Q: The target is the bacterial transcriptional regulator MraZ: MYFRGRSHRSLDNKGRVMLPTAFRDILLSRSEGGNLVLTTYDRCVMGYPLPDWEEFEQKFHRLKNPSLKLRHFRRLVIGGAEEIVVDKQGRIRIPADHVAYGGLQKDIVIVGQGSKFEIWDKTRFEDLMTLNFDDVADELTESGIDFPI

The starting minibinder is: SNMTDDEIAAAIDALLFAAMRIADDRGDEASIFEIEKLAEDFDDADDYESLREILEAFKAKLEELRAQ

Folding the sequences together gives this model.
Amino acid sequence: MYFRGRSHRSLDNKGRVMLPTAFRDILLSRSEGGNLVLTTYDRCVMGYPLPDWEEFEQKFHRLKNPSLKLRHFRRLVIGGAEEIVVDKQGRIRIPADHVAYGGLQKDIVIVGQGSKFEIWDKTRFEDLMTLNFDDVADELTESGIDFPI
Amino acid sequence: SNMTDDEIAAAIDALLFAAMRIADDRGDEASIFEIEKLAEDFDDADDYESLREILEAFKAKLEELRAQ
Repeated sequence: MYFRGRSHRSLDNKGRVMLPTAFRDILLSRSEGGNLVLTTYDRCVMGYPLPDWEEFEQKFHRLKNPSLKLRHFRRLVIGGAEEIVVDKQGRIRIPADHVAYGGLQKDIVIVGQGSKFEIWDKTRFEDLMTLNFDDVADELTESGIDFPI
Repeated sequence: SNMTDDEIAAAIDALLFAAMRIADDRGDEASIFEIEKLAEDFDDADDYESLREILEAFKAKLEELRAQ
């Protein structure tokens, strides 16, 4: 089961947002209660099923002699990770520092990214959609991805 | 017979999820925003009569979505 699609949502005055119903279903299939981890990277808030996050986190603990950049990445992403409970209405409460990091306002876009999802401020997300992608085909080919675009 | 507060809340949860699933599947943003607003009203409800009104609002919304 993969997180797919884009869903528009509203962030309420308590910092909560309703997950797409399909995403809640995936989370419930992966862990009791549908618990997840939110963290911060790439100007958005990222969400992972709790078991998937724990596996990723363990791989990080095995790293030896990490570079300076990798240590700063760890402070942001591992250090920013918070375990989140999904409420009975399918909402999650986004930590205040995550809201600030993502610049999250009232209008939210929740974006499936396969094994994870992202929570974006709508305006910030729309600005990304103005980027030029002409070079992406070359990058995909160099990465061994045969995707017809 | 009257439903308890807990039974009304459970019914609201079920109706909300059913309505949101239909609205999500259709990309019906107007219905999504209405359901979000009803959920906020549910959070703010502090008496039996308010819970009953919200329950009926969710029933009506679900019926509307199913009729489309």

A: All structures and binding effects here are model predictions, so experiments might show something different.

Q: What does F33H do to the binder in round 1?

A: It scores about level with the start and is not kept. In the binder's second helix, either ring only grazes target S10, so there seems little to gain or lose.

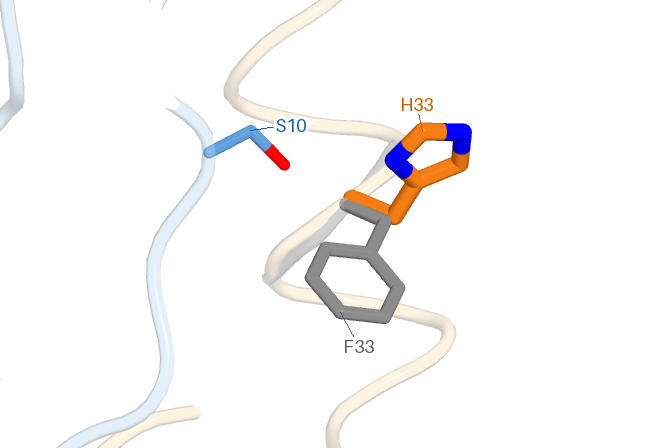
F33H beside target S10, with the old side chain gray, the new one orange and target residues blue. Each close-up shows one of several predicted models, with close polar atoms joined by dashes; some don't hold up in repeat predictions, and the text doesn't count them.

Q: And I32M, next door, in round 2?

A: It scores far below the start. Binder I32 rests against target R9, and with methionine no reliable pose emerges. A branched, less flexible side chain may help steady this particular design.

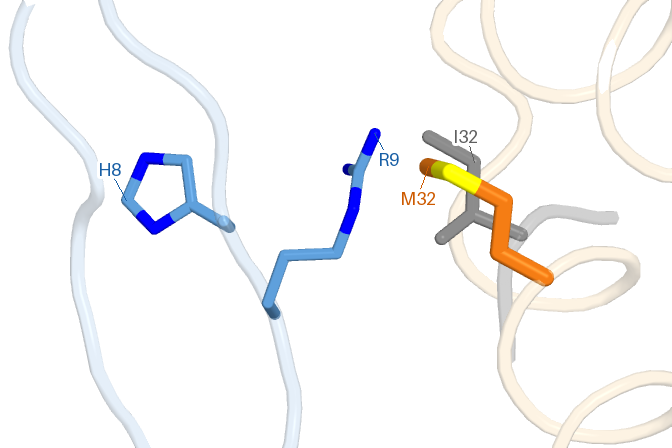
I32M with target H8 and R9.

Q: How does F17R/R21L/I35L fare in round 3?

A: The combination is computed to be unfavorable. In the first helix, binder F17 lay against target R24; arginine brings a like charge there, though it pairs with target D25. Binder L21 trades the old D25 salt bridge for packing on target T21, and position 35 makes no lasting contact either way. Hydrogen bonds to target Q89 and the T21 backbone also vanish. No single mutation can be blamed.

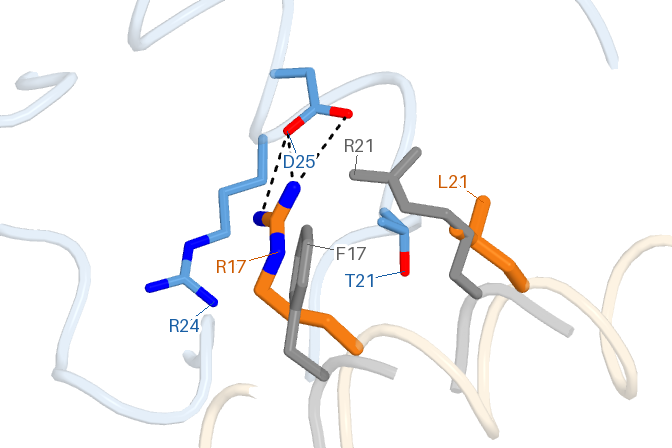
F17R and R21L with target T21, R24 and D25.

Q: Round 4 has R21S alone. What happens?

A: It scores below the start. Serine only brushes target T21 and cannot replace the salt bridge to target D25. That loss probably outweighs a new hydrogen bond from binder E29 to target H8.

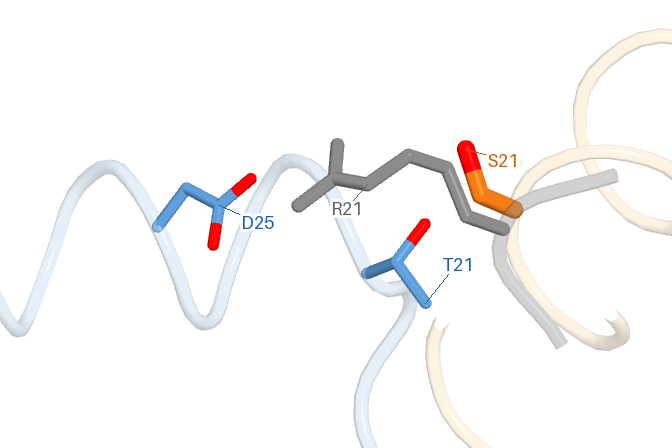
R21S with target T21 and D25.

Q: What about D24E in round 5?

A: It is computed to be unfavorable. Binder D24 formed a salt bridge with target R9 and hydrogen bonds with target T21, including its backbone. With the longer glutamate, the binder adopts another pose, where E24 pairs with target K106 instead.

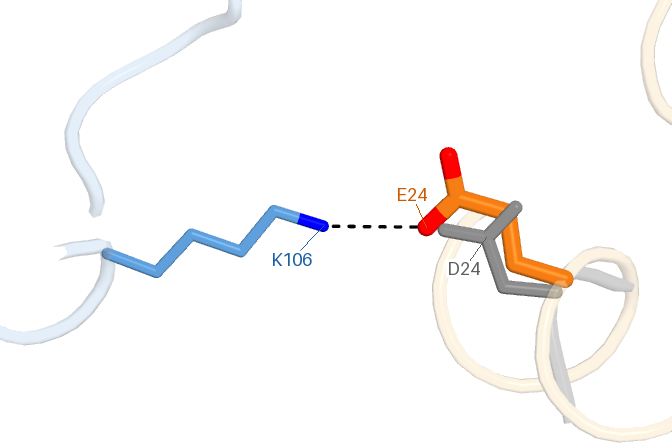
D24E with target K106, the old binder laid onto the new pose.

Q: Where does M20D land in round 6?

A: Far below the start. Binder M20 packed against target T21, and the aspartate variant has no dependable pose. A short, charged side chain is presumably a poor substitute for that nonpolar contact.

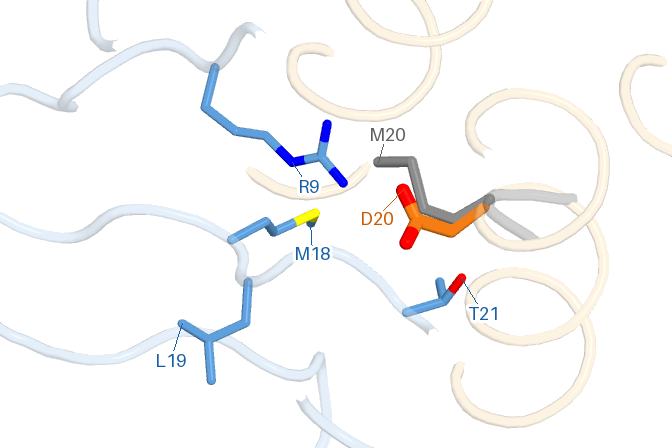
M20D near target R9, M18, L19 and T21, the variant laid onto the earlier design's pose.

Q: What comes of A39L in round 7?

A: It scores far above the start and becomes the running best. Alanine, in the second helix, hardly reached target M18 and R91, whereas leucine packs against target Q89 and R91, probably filling spare room. Binder F17 and M20 also settle onto target M18, and M20 onto target R9, although binder M20 and D24 lose their hold on target T21.

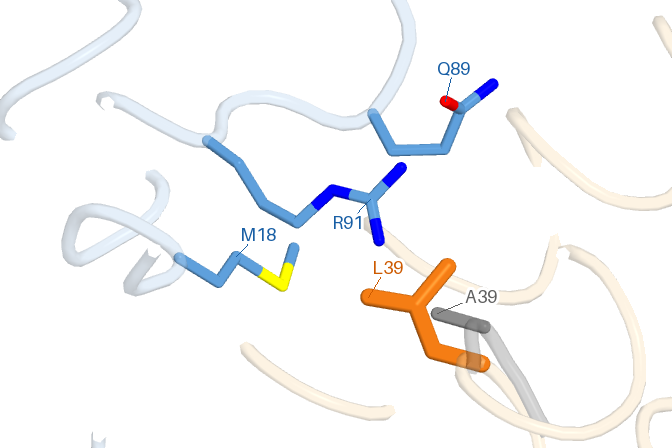
A39L with target M18, Q89 and R91.

Q: Round 8 tries D24E with L39 in place. How does it do?

A: It scores below the running best. Glutamate keeps the salt bridge to target R9, packs on target P20 and T21, and restores the hydrogen bonds to T21. However, binder R21 now sits near the like charge of target R24, and binder F17, M20 and E29 lose contacts with target T21, R9 and H8, respectively. Those costs may cancel the local gains.

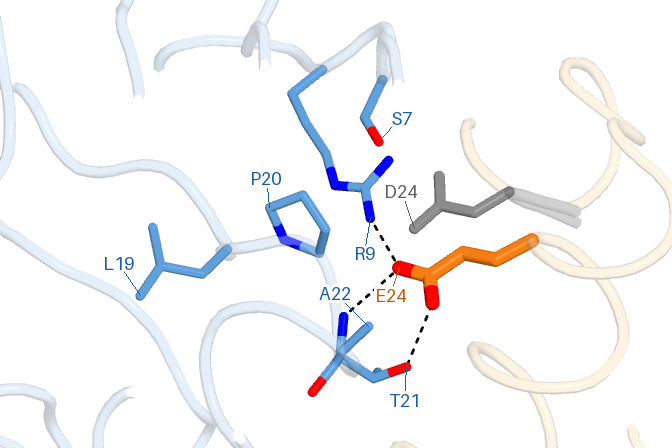
D24E with target S7, R9 and L19 through A22.

Q: And D13S/R21Q/D43Q in round 9?

A: This set is computed to be strongly unfavorable. Binder S13 loses the hydrogen bond to target Q89. Binder Q21 gives up the salt bridge to target D25 for a hydrogen bond to the target A22 backbone. Binder Q43 escapes the like charge of target D12 and still hydrogen-bonds to target R91, but its salt bridges to target R16 and R91 are gone. Lost charge pairing is a plausible cause, though the mutations' effects cannot be separated.

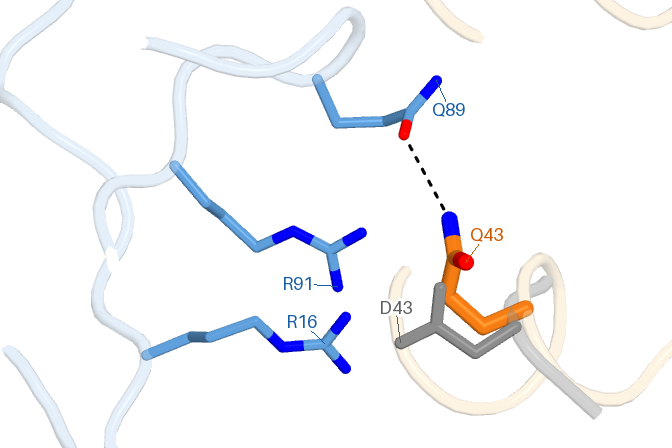
D43Q with target R16, Q89 and R91.

Q: What does D13T do in round 10?

A: It scores above the running best and is carried forward with L39. Threonine, in the first helix, hydrogen-bonds to target Q89 just as aspartate did. The bond evidently needs no charge, but the contacts do not explain the gain.

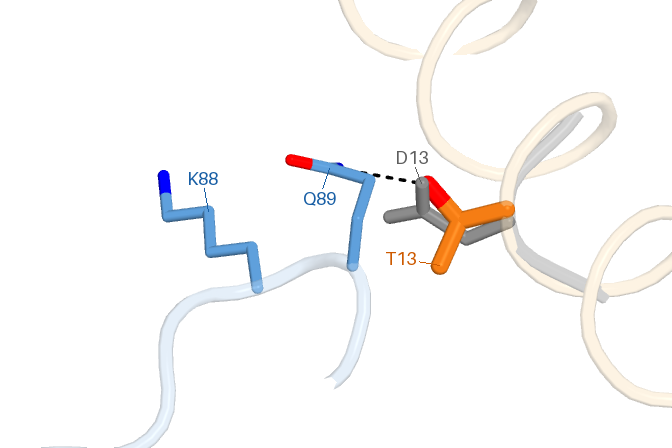
D13T with target K88 and Q89.

Q: How does round 11 go, with A14R/D24E/I54V?

A: The trio is computed to be favorable, and all three join the running best. Binder positions 14 and 54 have no stable target contact before or after. Binder E24 again keeps target R9 while adding packing on target P20 and T21 and hydrogen bonds to T21. Binder E40 gains a salt bridge to target K106, binder M20 shifts from target R9 to T21, and binder E29 loses its bonds to target H8 and K122. Since D24E alone scored lower in earlier backgrounds, it cannot simply take the credit.

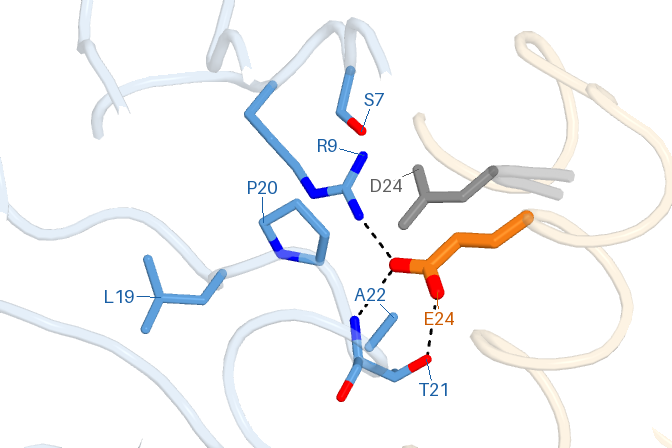
D24E with target S7, R9 and L19 through A22.

Q: What is the result of L16F/E36L/F42M in round 12?

A: It scores far below the running best, with no trustworthy pose. Binder L16 had packed on target M18 and Q89, binder F42 on Q89, and binder E36 on target R9 and S10. Leucine cannot supply E36's hydrogen bonds to S10, and the other swaps reshape the packing, so any of them could be responsible.

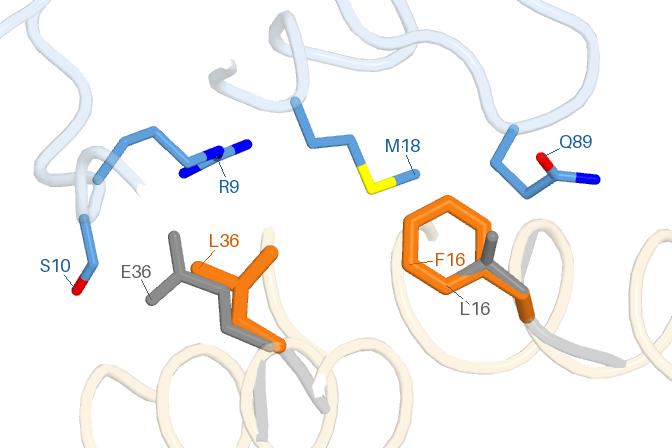
E36L and L16F near target R9, S10, M18 and Q89, the variant laid onto the earlier design's pose.

Q: And M20E in round 13?

A: It is computed to be strongly unfavorable. Glutamate still packs on target M18 and T21 and even adds salt bridges to target R9 and R24. But binder L16 and F17 leave M18, which meets binder I35, E36 and L39 instead. As with aspartate, the likely problem is a charge placed in a nonpolar contact.

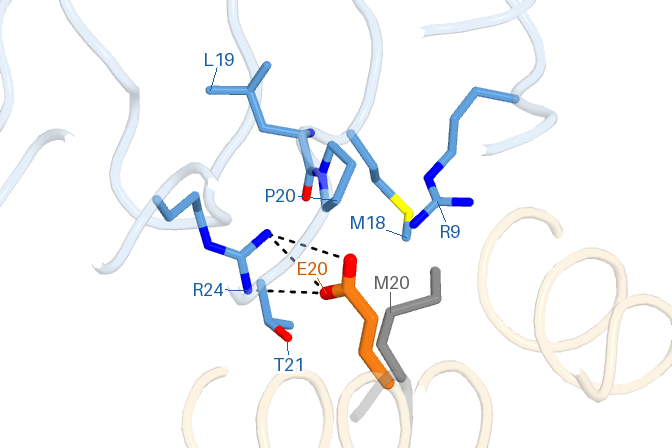
M20E with target R9, M18 through T21, and R24.

Q: How does L39W compare in round 14?

A: It scores far below the running best. Tryptophan touches target R16 and M18 as well as Q89 and R91, but binder L16 loses target Q89 and binder E40 loses target K106. Alanine seems too small for this space, and tryptophan too bulky.

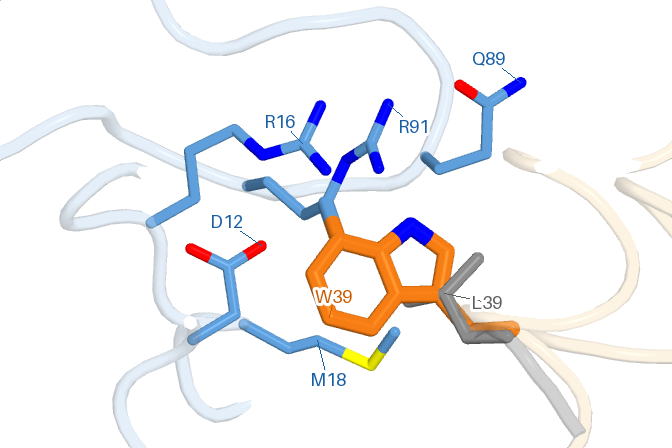
L39W with target D12, R16, M18, Q89 and R91.

Q: What about K37D in round 15?

A: It scores about the same as the running best and is not adopted. Binder K37 sat near the like charge of target K106. Aspartate removes that repulsion but forms no lasting contact, and binder E40's salt bridge to K106 disappears, so the effects may offset each other.

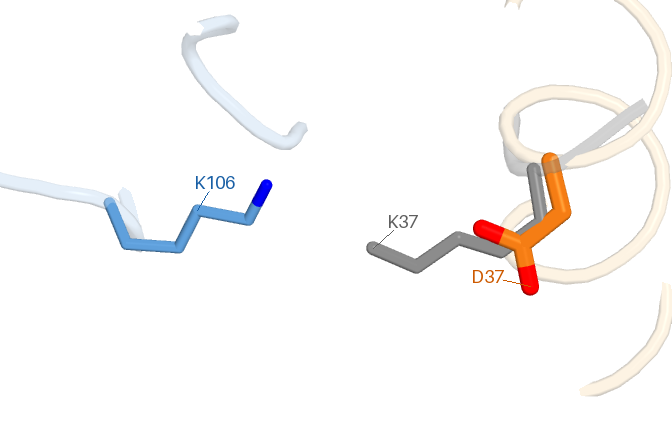
K37D with target K106.

Q: Round 16 applies I32M to the running best. What happens?

A: It is computed to be roughly neutral, so isoleucine stays. Binder I32 now only skims target H8 and R9, and methionine skims target S7 and R9. Binder F33 replaces E29 against H8, and binder E36 stops packing on R9. Position 32 has apparently become more peripheral since round 2, which could explain the tolerance.

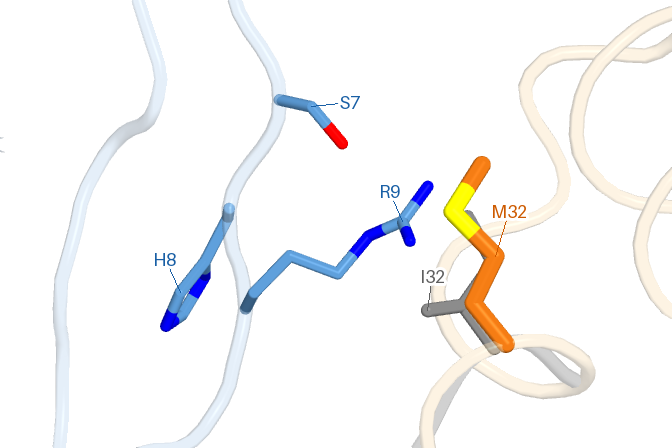
I32M with target S7, H8 and R9.

Q: Which design is best overall?

A: The one from round 11, carrying D13T/A14R/D24E/A39L/I54V. It scores far above the start and has a confidently predicted interface.

Its sequence is: SNMTDDEIAAAITRLLFAAMRIAEDRGDEASIFEIEKLLEDFDDADDYESLREVLEAFKAKLEELRAQ

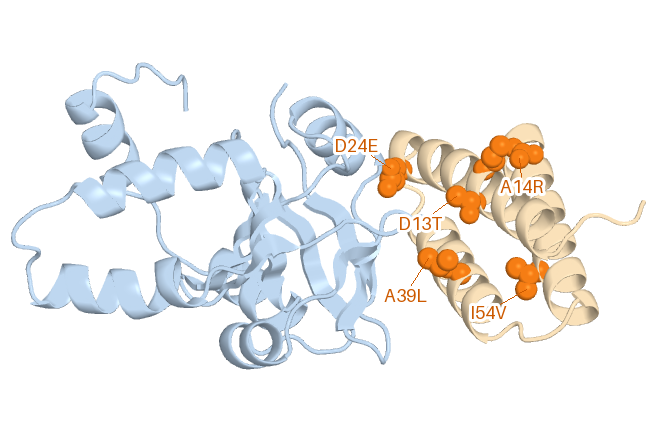
The whole final complex, with the target pale blue, the binder pale orange and side chains that differ from the start as orange spheres.

Q: What does this target want from a binder?

A: The predictions favor nonpolar packing around target M18, T21, Q89 and R91, supplied by binder L16, F17, M20, L39 and F42. Medium-sized leucine at position 39 gives the clearest single gain.

Around that core, they favor matched polar partners: binder T13 for target Q89, R21 for target D25, an acid at 24 for target R9, E36 for target S10, and D43 for target R16 and R91. Support for E36 and D43 comes only from contacts and combined mutations, and glutamate at 24 scores higher only alongside other changes.

They argue against an acid at binder position 20, tryptophan at 39 and giving up the arginine at 21. Extra contacts at one residue do not ensure stronger predicted binding when its neighbors lose theirs.